Biochemist: The target is a polyketide synthase subunit from Burkholderia gladioli, possibly just one domain of it: MMQTTLAAVQPDTEKALEIQNWMIAYLVKQSGIDYAEINLDKEFIDYGFDSAAALRMVGDLEDYLERKLSPSLPYEYPTVAQLSRALAVGR

The starting binder is a nanobody, numbered sequentially along its chain: DVQLQASGGGSVQAGGSLRLSCVASQNIDDFHTLGWYRQVPGSQRERVALIIGGNIAYAGSVEGRFTISRDNAKNSIYLQMNNLKPEDSAVYYCRAKLKFEYWGQGTQVTVSS

Computed backbone of the complex, before any changes:
């Protein structure tokens, strides 16, 4: 567990970490992935996501964030780390 | 529906210690973002300590003196406050967020010189 100062946690970084937490919960609870297998830099395809799973995740992200999202996002940003940062800045 | 109940505040001399507790009515788990915030009258509520994304972050003014922790089995969030200073006097609020944001009702901490 890393420890840092709050001055180093910028608002976009804090939002990215909140979205990251939601996505990790989603992978474990909805997609049935073992928490021990979660890697923030692992691509969704390597978790076994097909097109239907990716579209389903985008739809669930839209409900969580309460905004419209491009269905191409998991292909442009194919990891939890990349997608959460992109979503935090408005993508 | 998650409700948070804060407790453990009180009056203490400078240099003293207090332990704040926040009990959730339903399970909190490792995915929740958790925190303690504080507010003095006339000021904005400020972040004191966060557990977010597997990380712990502290305000610089409390680092080394305060420790945030959680006990998922007890649905509880804690703030251990050591070496308290008069400037730590405030109402302290706990927060939990995954999809929805929940706040405790606040507990007053008063540190006299």
């Amino acid at each position: 567990m890393m420890q840092t100062t709050l001055a180093a946690v910028q608002p976009d970084t804090e939002k990215a970490l909140e979205i990251q937490n939601w996505m990790i919960a989603y992978l474990v609870k909805q997609s049935g992935i073992d928490y021990a297998e979660i890697n923030l830099d692992k691509e969704f395809i390597d978790y076994g996501f097909d097109s239907a799973a990716a579209l389903r995740m985008v739809g669930d992200l839209e409900d969580y964030l309460e905004r419209k999202l491009s269905p191409s996002l998991p292909y442009e940003y194919p990891t939890v780390a990349q997608l959460s940062r992109a979503l935090a800045v408005g993508r | 529906d998650v409700q948070l109940q804060a407790s453990g505040g009180g009056s203490v001399q400078a240099g003293g210690s207090l332990r704040l507790s926040c009990v959730a009515s339903q399970n909190i788990d490792d995915f929740h973002t958790l925190g303690w915030y504080r507010q003095v009258p006339g000021s904005q509520r400020e972040r004191v300590a966060l557990i977010i994304g597997g990380n712990i972050a502290y305000a610089g003014s409390v680092e080394g003196r305060f420790t945030i922790s959680r006990d998922n089995a007890k649905n509880s969030i804690y703030l251990q406050m050591n070496n308290l200073k008069p400037e730590d006097s405030a109402v302290y609020y706990c927060r939990a967020k995954l999809k929805f944001e929940y706040w405790g009702q606040g507990t007053q901490v008063t540190v006299s010189s």

Structural biologist: All the structures and outcomes here are computed, so any statement about binding is a prediction rather than a measurement.

Biochemist: The first trial puts tyrosine in place of the binder's Leu50, in CDR2. What happens?

Structural biologist: Leu50 rests against target Leu6. The variant ranks worse and has no reliable pose, perhaps because the ring is too bulky there. The starting design remains the parent, the best so far, on which each trial builds.

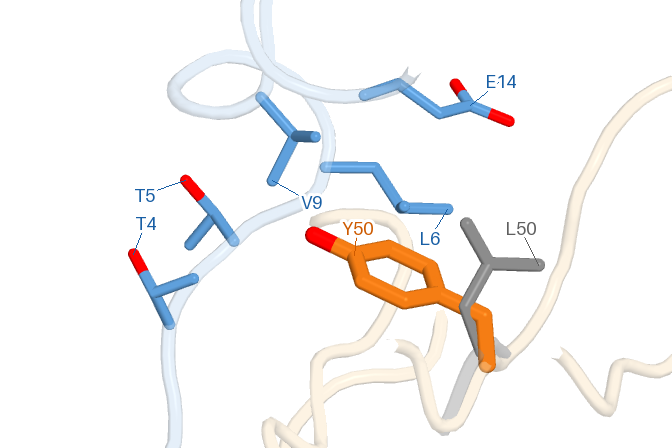
Tyrosine in place of Leu50, laid onto the parent's pose near target Leu6 and Glu14, with the old side chain gray, the new one orange and target residues blue. Only one of the repeated predictions is pictured each time, with dashes for its possible hydrogen bonds; the discussion ignores those that don't recur across predictions.

Biochemist: What about valine in place of Thr33 in CDR1, with phenylalanine in place of Gly54 and isoleucine in place of Asn55 in CDR2?

Structural biologist: Thr33 hydrogen-bonds to target Asn21. Gly54 and Asn55 only graze target Met1 and Met2, and Asn55 also brushes Leu17. This design comes out ahead in the prediction and becomes the parent.

Val33 now lies against target Glu18. Phe54 meets target Tyr35 and forms a backbone hydrogen bond with Met2, while Ile55 packs against Met2 and Leu17. CDR1 also rearranges: His32 gains target Trp22 and Tyr64, Phe31 loses target Ile24 and Ala25, and Asp30 takes over Asp29's salt bridge to target Lys29. Covering more hydrophobic surface probably helps, though no single replacement can be credited.

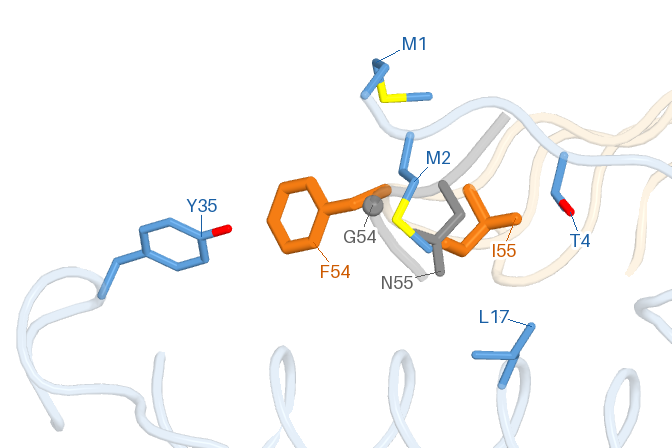
Phenylalanine in place of Gly54 and isoleucine in place of Asn55, with target Met2, Leu17 and Tyr35.

Biochemist: And phenylalanine in place of Tyr58 in CDR2, plus asparagine in place of Lys97 and tyrosine in place of Phe100 in CDR3?

Structural biologist: Tyr58 lies on target Gln3 and pairs its backbone with Thr4 and Leu6. Lys97, though near target Lys15, forms a salt bridge with Glu18 and a hydrogen bond with Tyr64. Phe100 hardly reaches target Glu66. The result ranks far worse, with no dependable pose. Losing the lysine's salt bridge is one plausible cause.

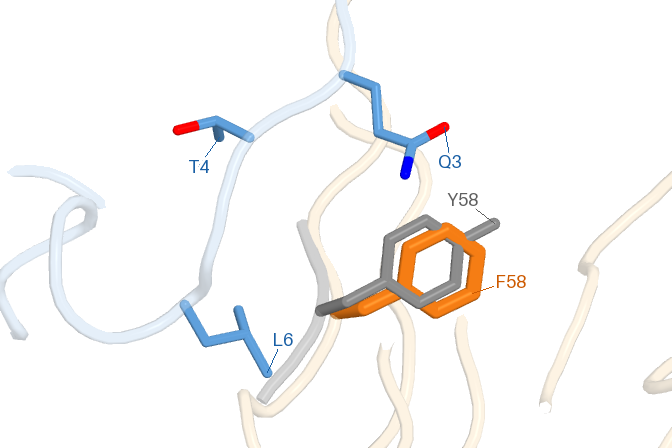
Phenylalanine in place of Tyr58, with target Gln3, Thr4 and Leu6.

Biochemist: Suppose we put glycine in place of Ala57 and arginine in place of Leu98?

Structural biologist: Ala57 nestles against target Thr4 and Leu6, and Leu98's backbone hydrogen-bonds to target Tyr64. The pair falls far behind in the prediction, and its placement is uncertain. Glycine may loosen the CDR2 strand, or arginine may be awkward beside the target.

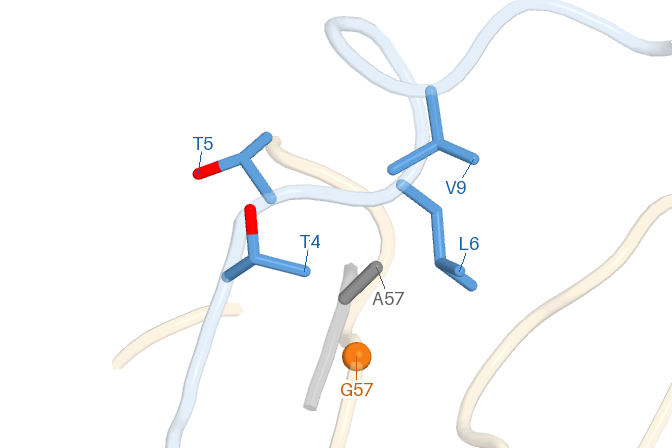
Glycine in place of Ala57, with target Thr4 and Leu6.

Biochemist: How does it go with tyrosine in place of Phe31, methionine in place of Phe54 and glutamate in place of Ala59?

Structural biologist: Phe31 just brushes target Asn21, Phe54 contacts target Met2 and Tyr35, and Ala59 grazes target Leu6. This ranks far worse and yields no trustworthy pose. A charge beside that leucine could be costly, but the three effects cannot be separated.

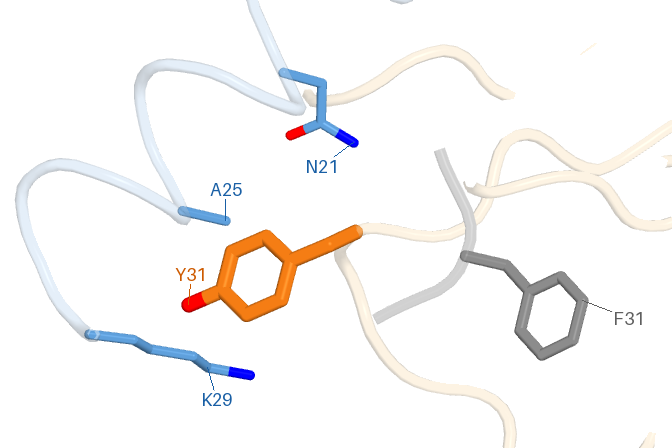
Tyrosine in place of Phe31, laid onto the parent's pose near target Asn21, Ala25 and Lys29.

Biochemist: Take valine in place of Phe54, asparagine in place of Ile55 and valine in place of Ala57.

Structural biologist: These CDR2 residues touch target Met2 and Tyr35, Met2 and Leu17, and Thr4 and Leu6, respectively. The variant comes out far behind, without a settled pose. Restoring the polar asparagine probably sacrifices hydrophobic packing, and valine may crowd position 57.

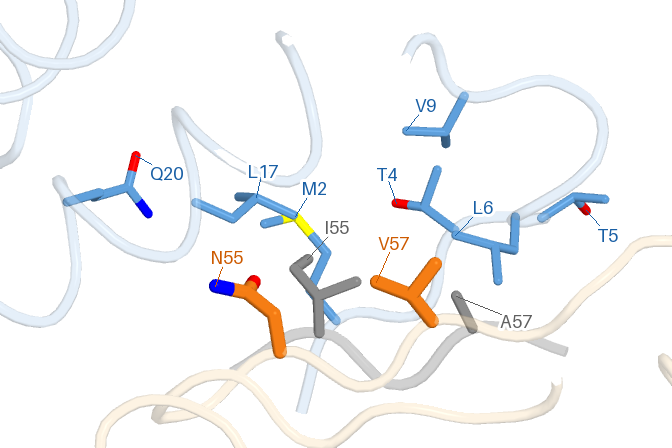
Asparagine in place of Ile55 and valine in place of Ala57, with target Met2, Thr4, Leu6 and Leu17.

Biochemist: In CDR3, what about arginine in place of Phe100 and aspartate in place of Glu101?

Structural biologist: Phe100 only skims target Glu66, and Glu101 has no lasting target contact. This one ranks far better, and both replacements carry forward into the new parent. Arg100 forms a salt bridge with target Glu66, Asp101 still makes no steady contact, and the binder's Lys97 loses its hydrogen bond to target Tyr64. Offering a positive charge to an acidic neighbor is the likely benefit, although the aspartate could contribute indirectly.

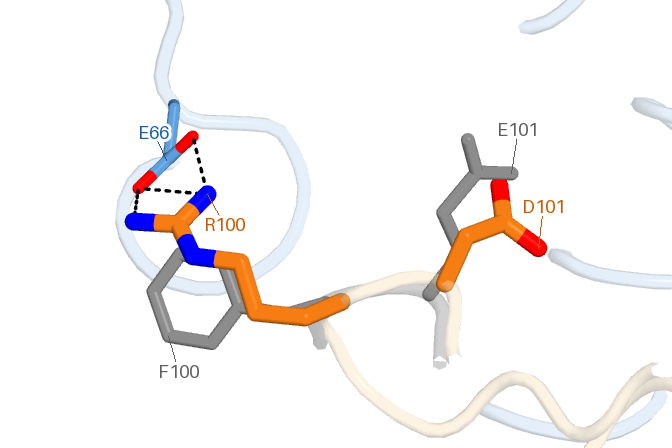
Arginine in place of Phe100 and aspartate in place of Glu101, with target Glu66.

Biochemist: Then glutamate in place of Leu50, glutamine in place of Phe54 and leucine in place of Arg100?

Structural biologist: In this parent, Leu50 touches target Leu6 and Glu14, Phe54 lies against target Ile24 and Tyr35, and Arg100 pairs with target Glu66. The prediction puts the variant far behind and cannot place it reliably. It removes the arginine's charge and brings an acid near target Glu14, either of which could hurt.

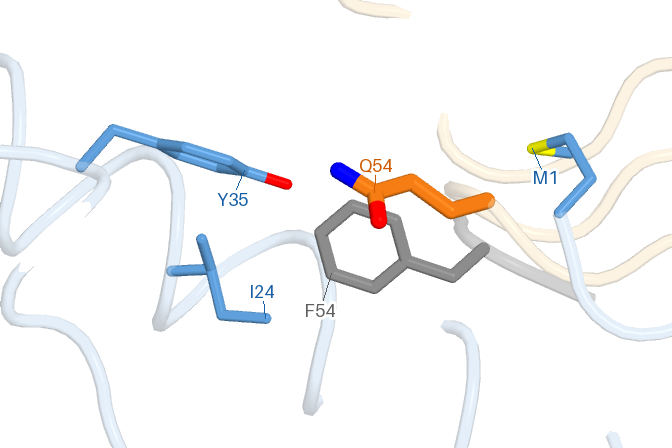
Glutamine in place of Phe54, laid onto the parent's pose near target Met1, Ile24 and Tyr35.

Biochemist: What comes of alanine in place of Gly53, valine in place of Ile56 and tyrosine in place of Arg95?

Structural biologist: Gly53 lightly touches target Met1 and Asn21. Ile56 packs against target Met1 and pairs its backbone with Met2 and Thr4. Arg95, in CDR3, has a salt bridge to target Glu14. Together the replacements rank far worse, leaving no credible pose. Tyrosine cannot keep that salt bridge, and position 53 may lack room for a side chain.

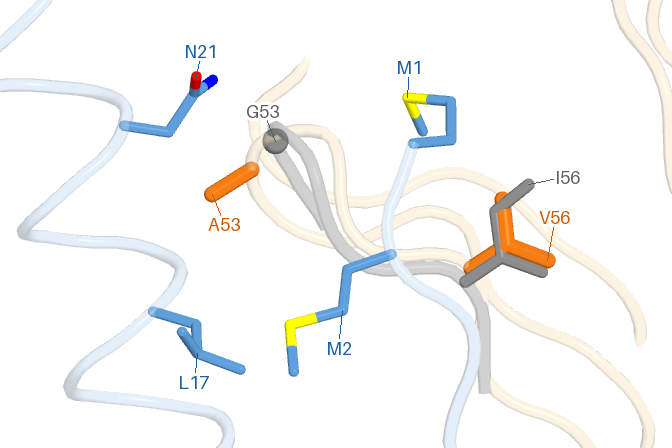
Alanine in place of Gly53 and valine in place of Ile56, laid onto the parent's pose near target Met1, Met2 and Asn21.

Biochemist: And valine in place of Phe54 by itself?

Structural biologist: Phe54 has its ring against target Ile24 and Tyr35 and its backbone bonded to Met2. The variant ranks about level, so the parent stays. Valine keeps the backbone bond but loses the ring's contacts, suggesting that those add little in this parent.

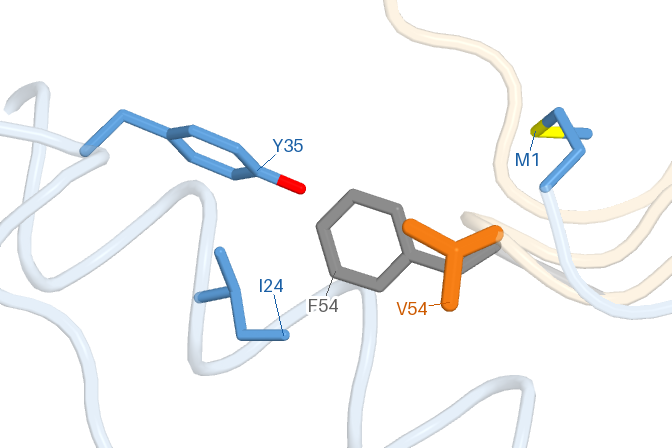
Valine in place of Phe54, with target Met1, Ile24 and Tyr35.

Biochemist: How about asparagine in place of Asp30 and leucine in place of Ile56?

Structural biologist: Asp30 forms a salt bridge with target Lys29, while Ile56 contacts target Met1, Met2 and Thr4. The pair comes out behind. Asn30 makes just a hydrogen bond to that lysine. Leu56 keeps the isoleucine's contacts, but neighboring Ala57 loses target Thr4. The weaker charge attraction or a small shift of the strand might be responsible.

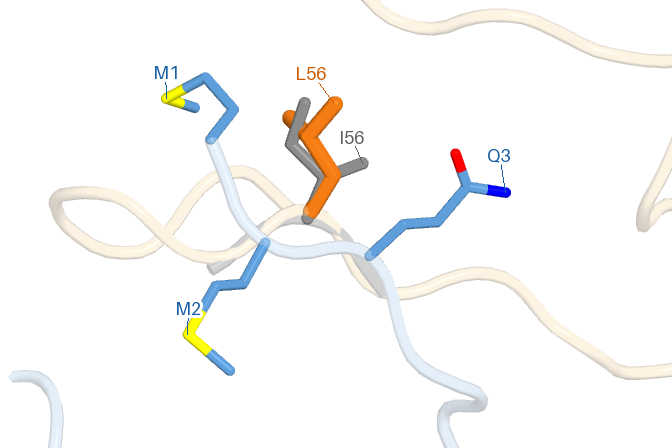
Leucine in place of Ile56, with target Met1, Met2 and Gln3.

Biochemist: Now valine in place of Phe54, valine in place of Ala57 and aspartate in place of Leu98.

Structural biologist: Phe54 sits against target Ile24 and Tyr35, Ala57 against target Thr4 and Leu6, and Leu98 bonds through its backbone to target Tyr64. This ranks far worse, with no convincing pose. Since Val54 alone is tolerated, suspicion falls on crowding at 57 or on an acid at 98, near the target's acidic Asp63 and Glu66.

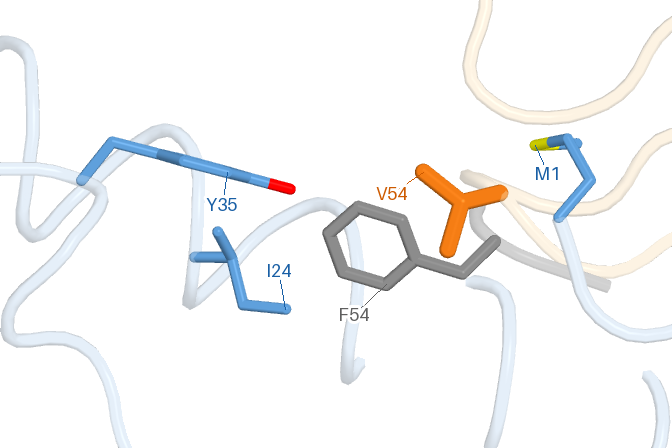
Valine in place of Phe54, laid onto the parent's pose near target Met1, Ile24 and Tyr35.

Biochemist: What does tyrosine in place of Ile55 do?

Structural biologist: Ile55 packs against target Met2 and Leu17. Tyrosine comes out far behind in the prediction. It touches the same two residues, so the contacts do not explain the drop. Possibly a compact aliphatic side chain fits this spot more snugly.

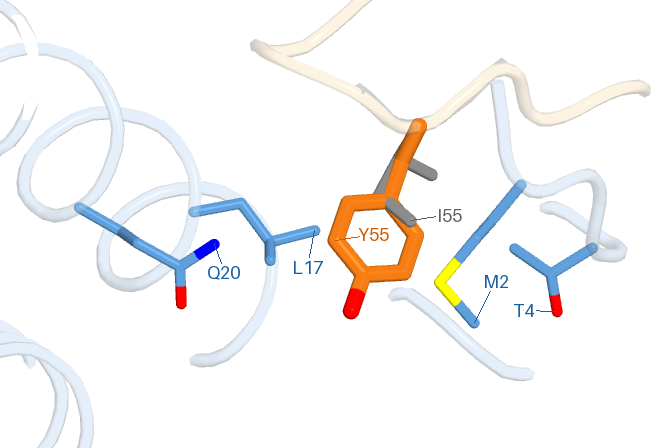
Tyrosine in place of Ile55, with target Met2 and Leu17.

Biochemist: And asparagine in place of Asp30, glutamine in place of Gly53 and leucine in place of Phe54?

Structural biologist: Asp30 pairs with target Lys29, Gly53 skims target Met1 and Asn21, and Phe54 contacts target Met2, Ile24 and Tyr35. The design ranks far worse and its pose is unresolved. A salt bridge is forfeited, and glutamine may overfill the glycine's space.

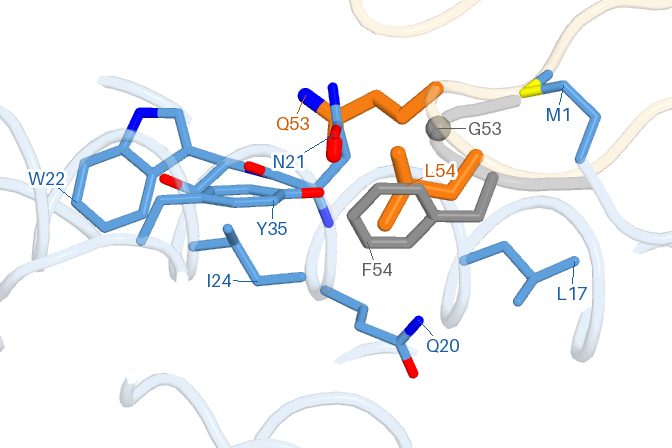
Glutamine in place of Gly53 and leucine in place of Phe54, laid onto the parent's pose near target Met1, Asn21, Ile24 and Tyr35.

Biochemist: What about leucine in place of Ile52 and tyrosine in place of Phe54?

Structural biologist: Ile52 lies against target Glu14 and Leu17, and Phe54 against target Ile24 and Tyr35. These replacements land far behind the parent. Leu52 keeps only target Leu17. Tyr54 retains the backbone bond to target Met2, but now hydrogen-bonds to Gln20 and touches Leu40. The binder's His32 gains packing on target Glu18 and Asn21, bonding to the latter through its backbone instead. The new contacts apparently fail to compensate for an altered CDR2 fit.

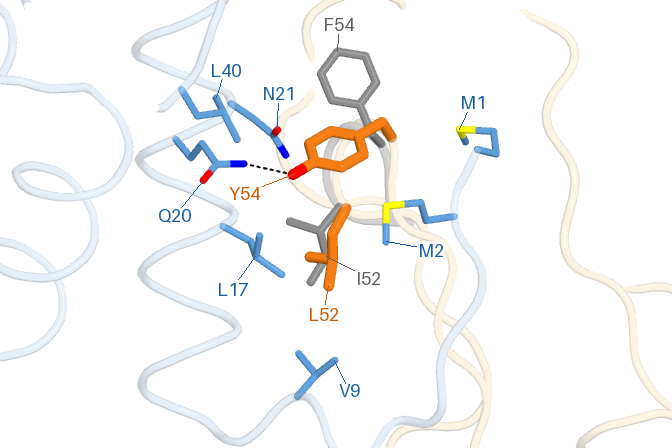
Leucine in place of Ile52 and tyrosine in place of Phe54, with target Met2, Leu17, Gln20 and Leu40.

Biochemist: Take tryptophan in place of Leu50 and isoleucine in place of Leu98.

Structural biologist: Leu50 contacts target Leu6 and Glu14, and Leu98 has its backbone bond to target Tyr64. The variant ranks far worse, with no reliable placement. As with tyrosine, a large ring may not fit at 50, though the isoleucine could share the blame.

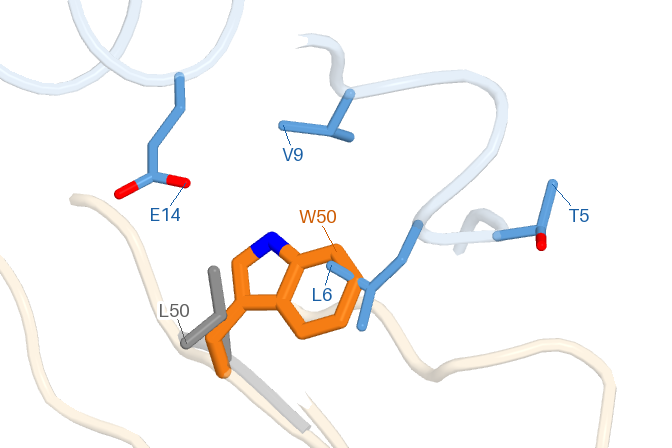
Tryptophan in place of Leu50, laid onto the parent's pose near target Leu6 and Glu14.

Biochemist: How do tyrosine in place of Ala59 and glutamine in place of Lys99 fare?

Structural biologist: Ala59 is barely in reach of target Leu6. Lys99 forms salt bridges with target Asp63 and Glu66, hydrogen-bonds to Asp63's backbone and lies along Tyr64 and Glu66. The pair comes out far behind and lacks a dependable pose. Neutral glutamine cannot supply those salt bridges, a likely cost alongside any crowding at 59.

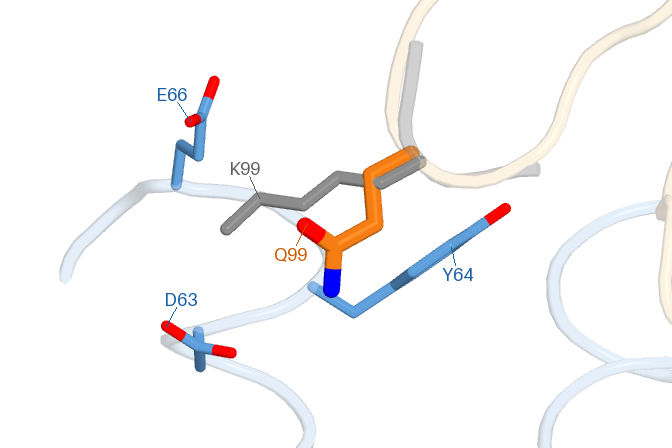
Glutamine in place of Lys99, laid onto the parent's pose near target Asp63, Tyr64 and Glu66.

Biochemist: And serine in place of Ile55 with tyrosine in place of Arg95?

Structural biologist: Ile55 covers target Met2 and Leu17, and Arg95 pairs with target Glu14. This ranks far worse, and no clear pose emerges. Giving up both hydrophobic packing and a charge pair probably explains it.

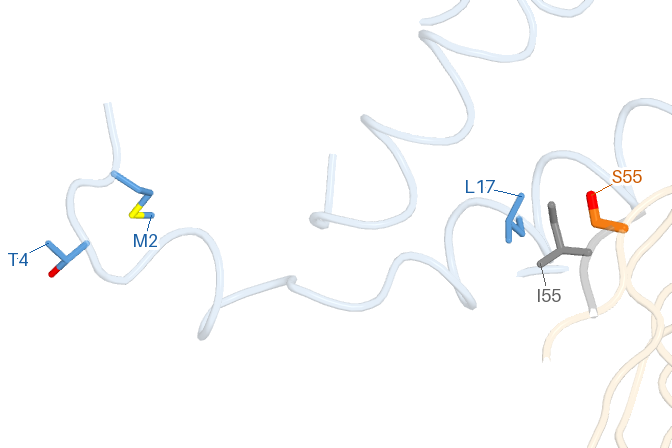
Serine in place of Ile55, with target Met2, Thr4 and Leu17.

Biochemist: What about alanine in place of Leu98?

Structural biologist: Leu98 holds target Tyr64 through a backbone hydrogen bond. Alanine comes out ahead in the prediction and is kept. That bond survives, while the binder's His32 now packs against target Asn21 and bonds to it through its backbone instead. The leucine side chain seems dispensable, and trimming it may let the neighboring loops settle.

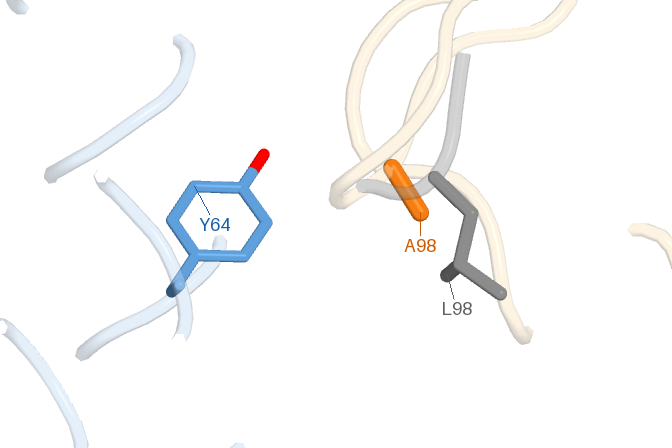
Alanine in place of Leu98, with target Tyr64.

Biochemist: Which design is best overall?

Structural biologist: That one, which ranks far better than the start and has a confidently predicted interface. It carries Val33, Phe54, Ile55, Ala98, Arg100 and Asp101: DVQLQASGGGSVQAGGSLRLSCVASQNIDDFHVLGWYRQVPGSQRERVALIIGFIIAYAGSVEGRFTISRDNAKNSIYLQMNNLKPEDSAVYYCRAKAKRDYWGQGTQVTVSS

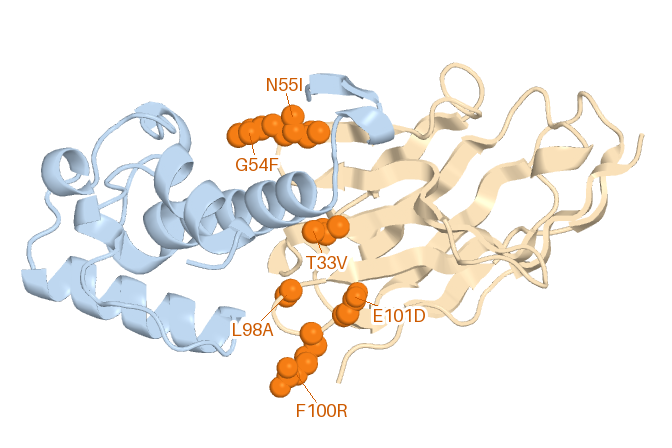
The final complex, with the target pale blue, the binder pale orange and side chains that differ from the start as orange spheres.

Biochemist: So what does this target want from a binder?

Structural biologist: The predictions favor a CDR2 whose backbone at 54, 56 and 58 pairs with target Met2, Thr4 and Leu6. Around it they favor aliphatic side chains: Leu50 and Ala57 against target Leu6, and Ile52 and Ile55 against target Leu17. Position 54 accepts phenylalanine or valine. In CDR1, His32 lies against target Asn21, Trp22 and Tyr64, and Val33 against target Glu18.

They also favor positive charges facing the target's acids: framework Arg47 and CDR3 Arg95 at Glu14, Lys97 at Glu18, Lys99 at Asp63 and Glu66, and Arg100 at Glu66. Position 98 does best with a small side chain, its backbone bonding to target Tyr64.

Tyrosine at 50 or 55 is disfavored even alone. Evidence from combined replacements, which is less certain, argues against removing the CDR3 positive charges, putting small polar residues at 55, or changing Gly53 or Ala57.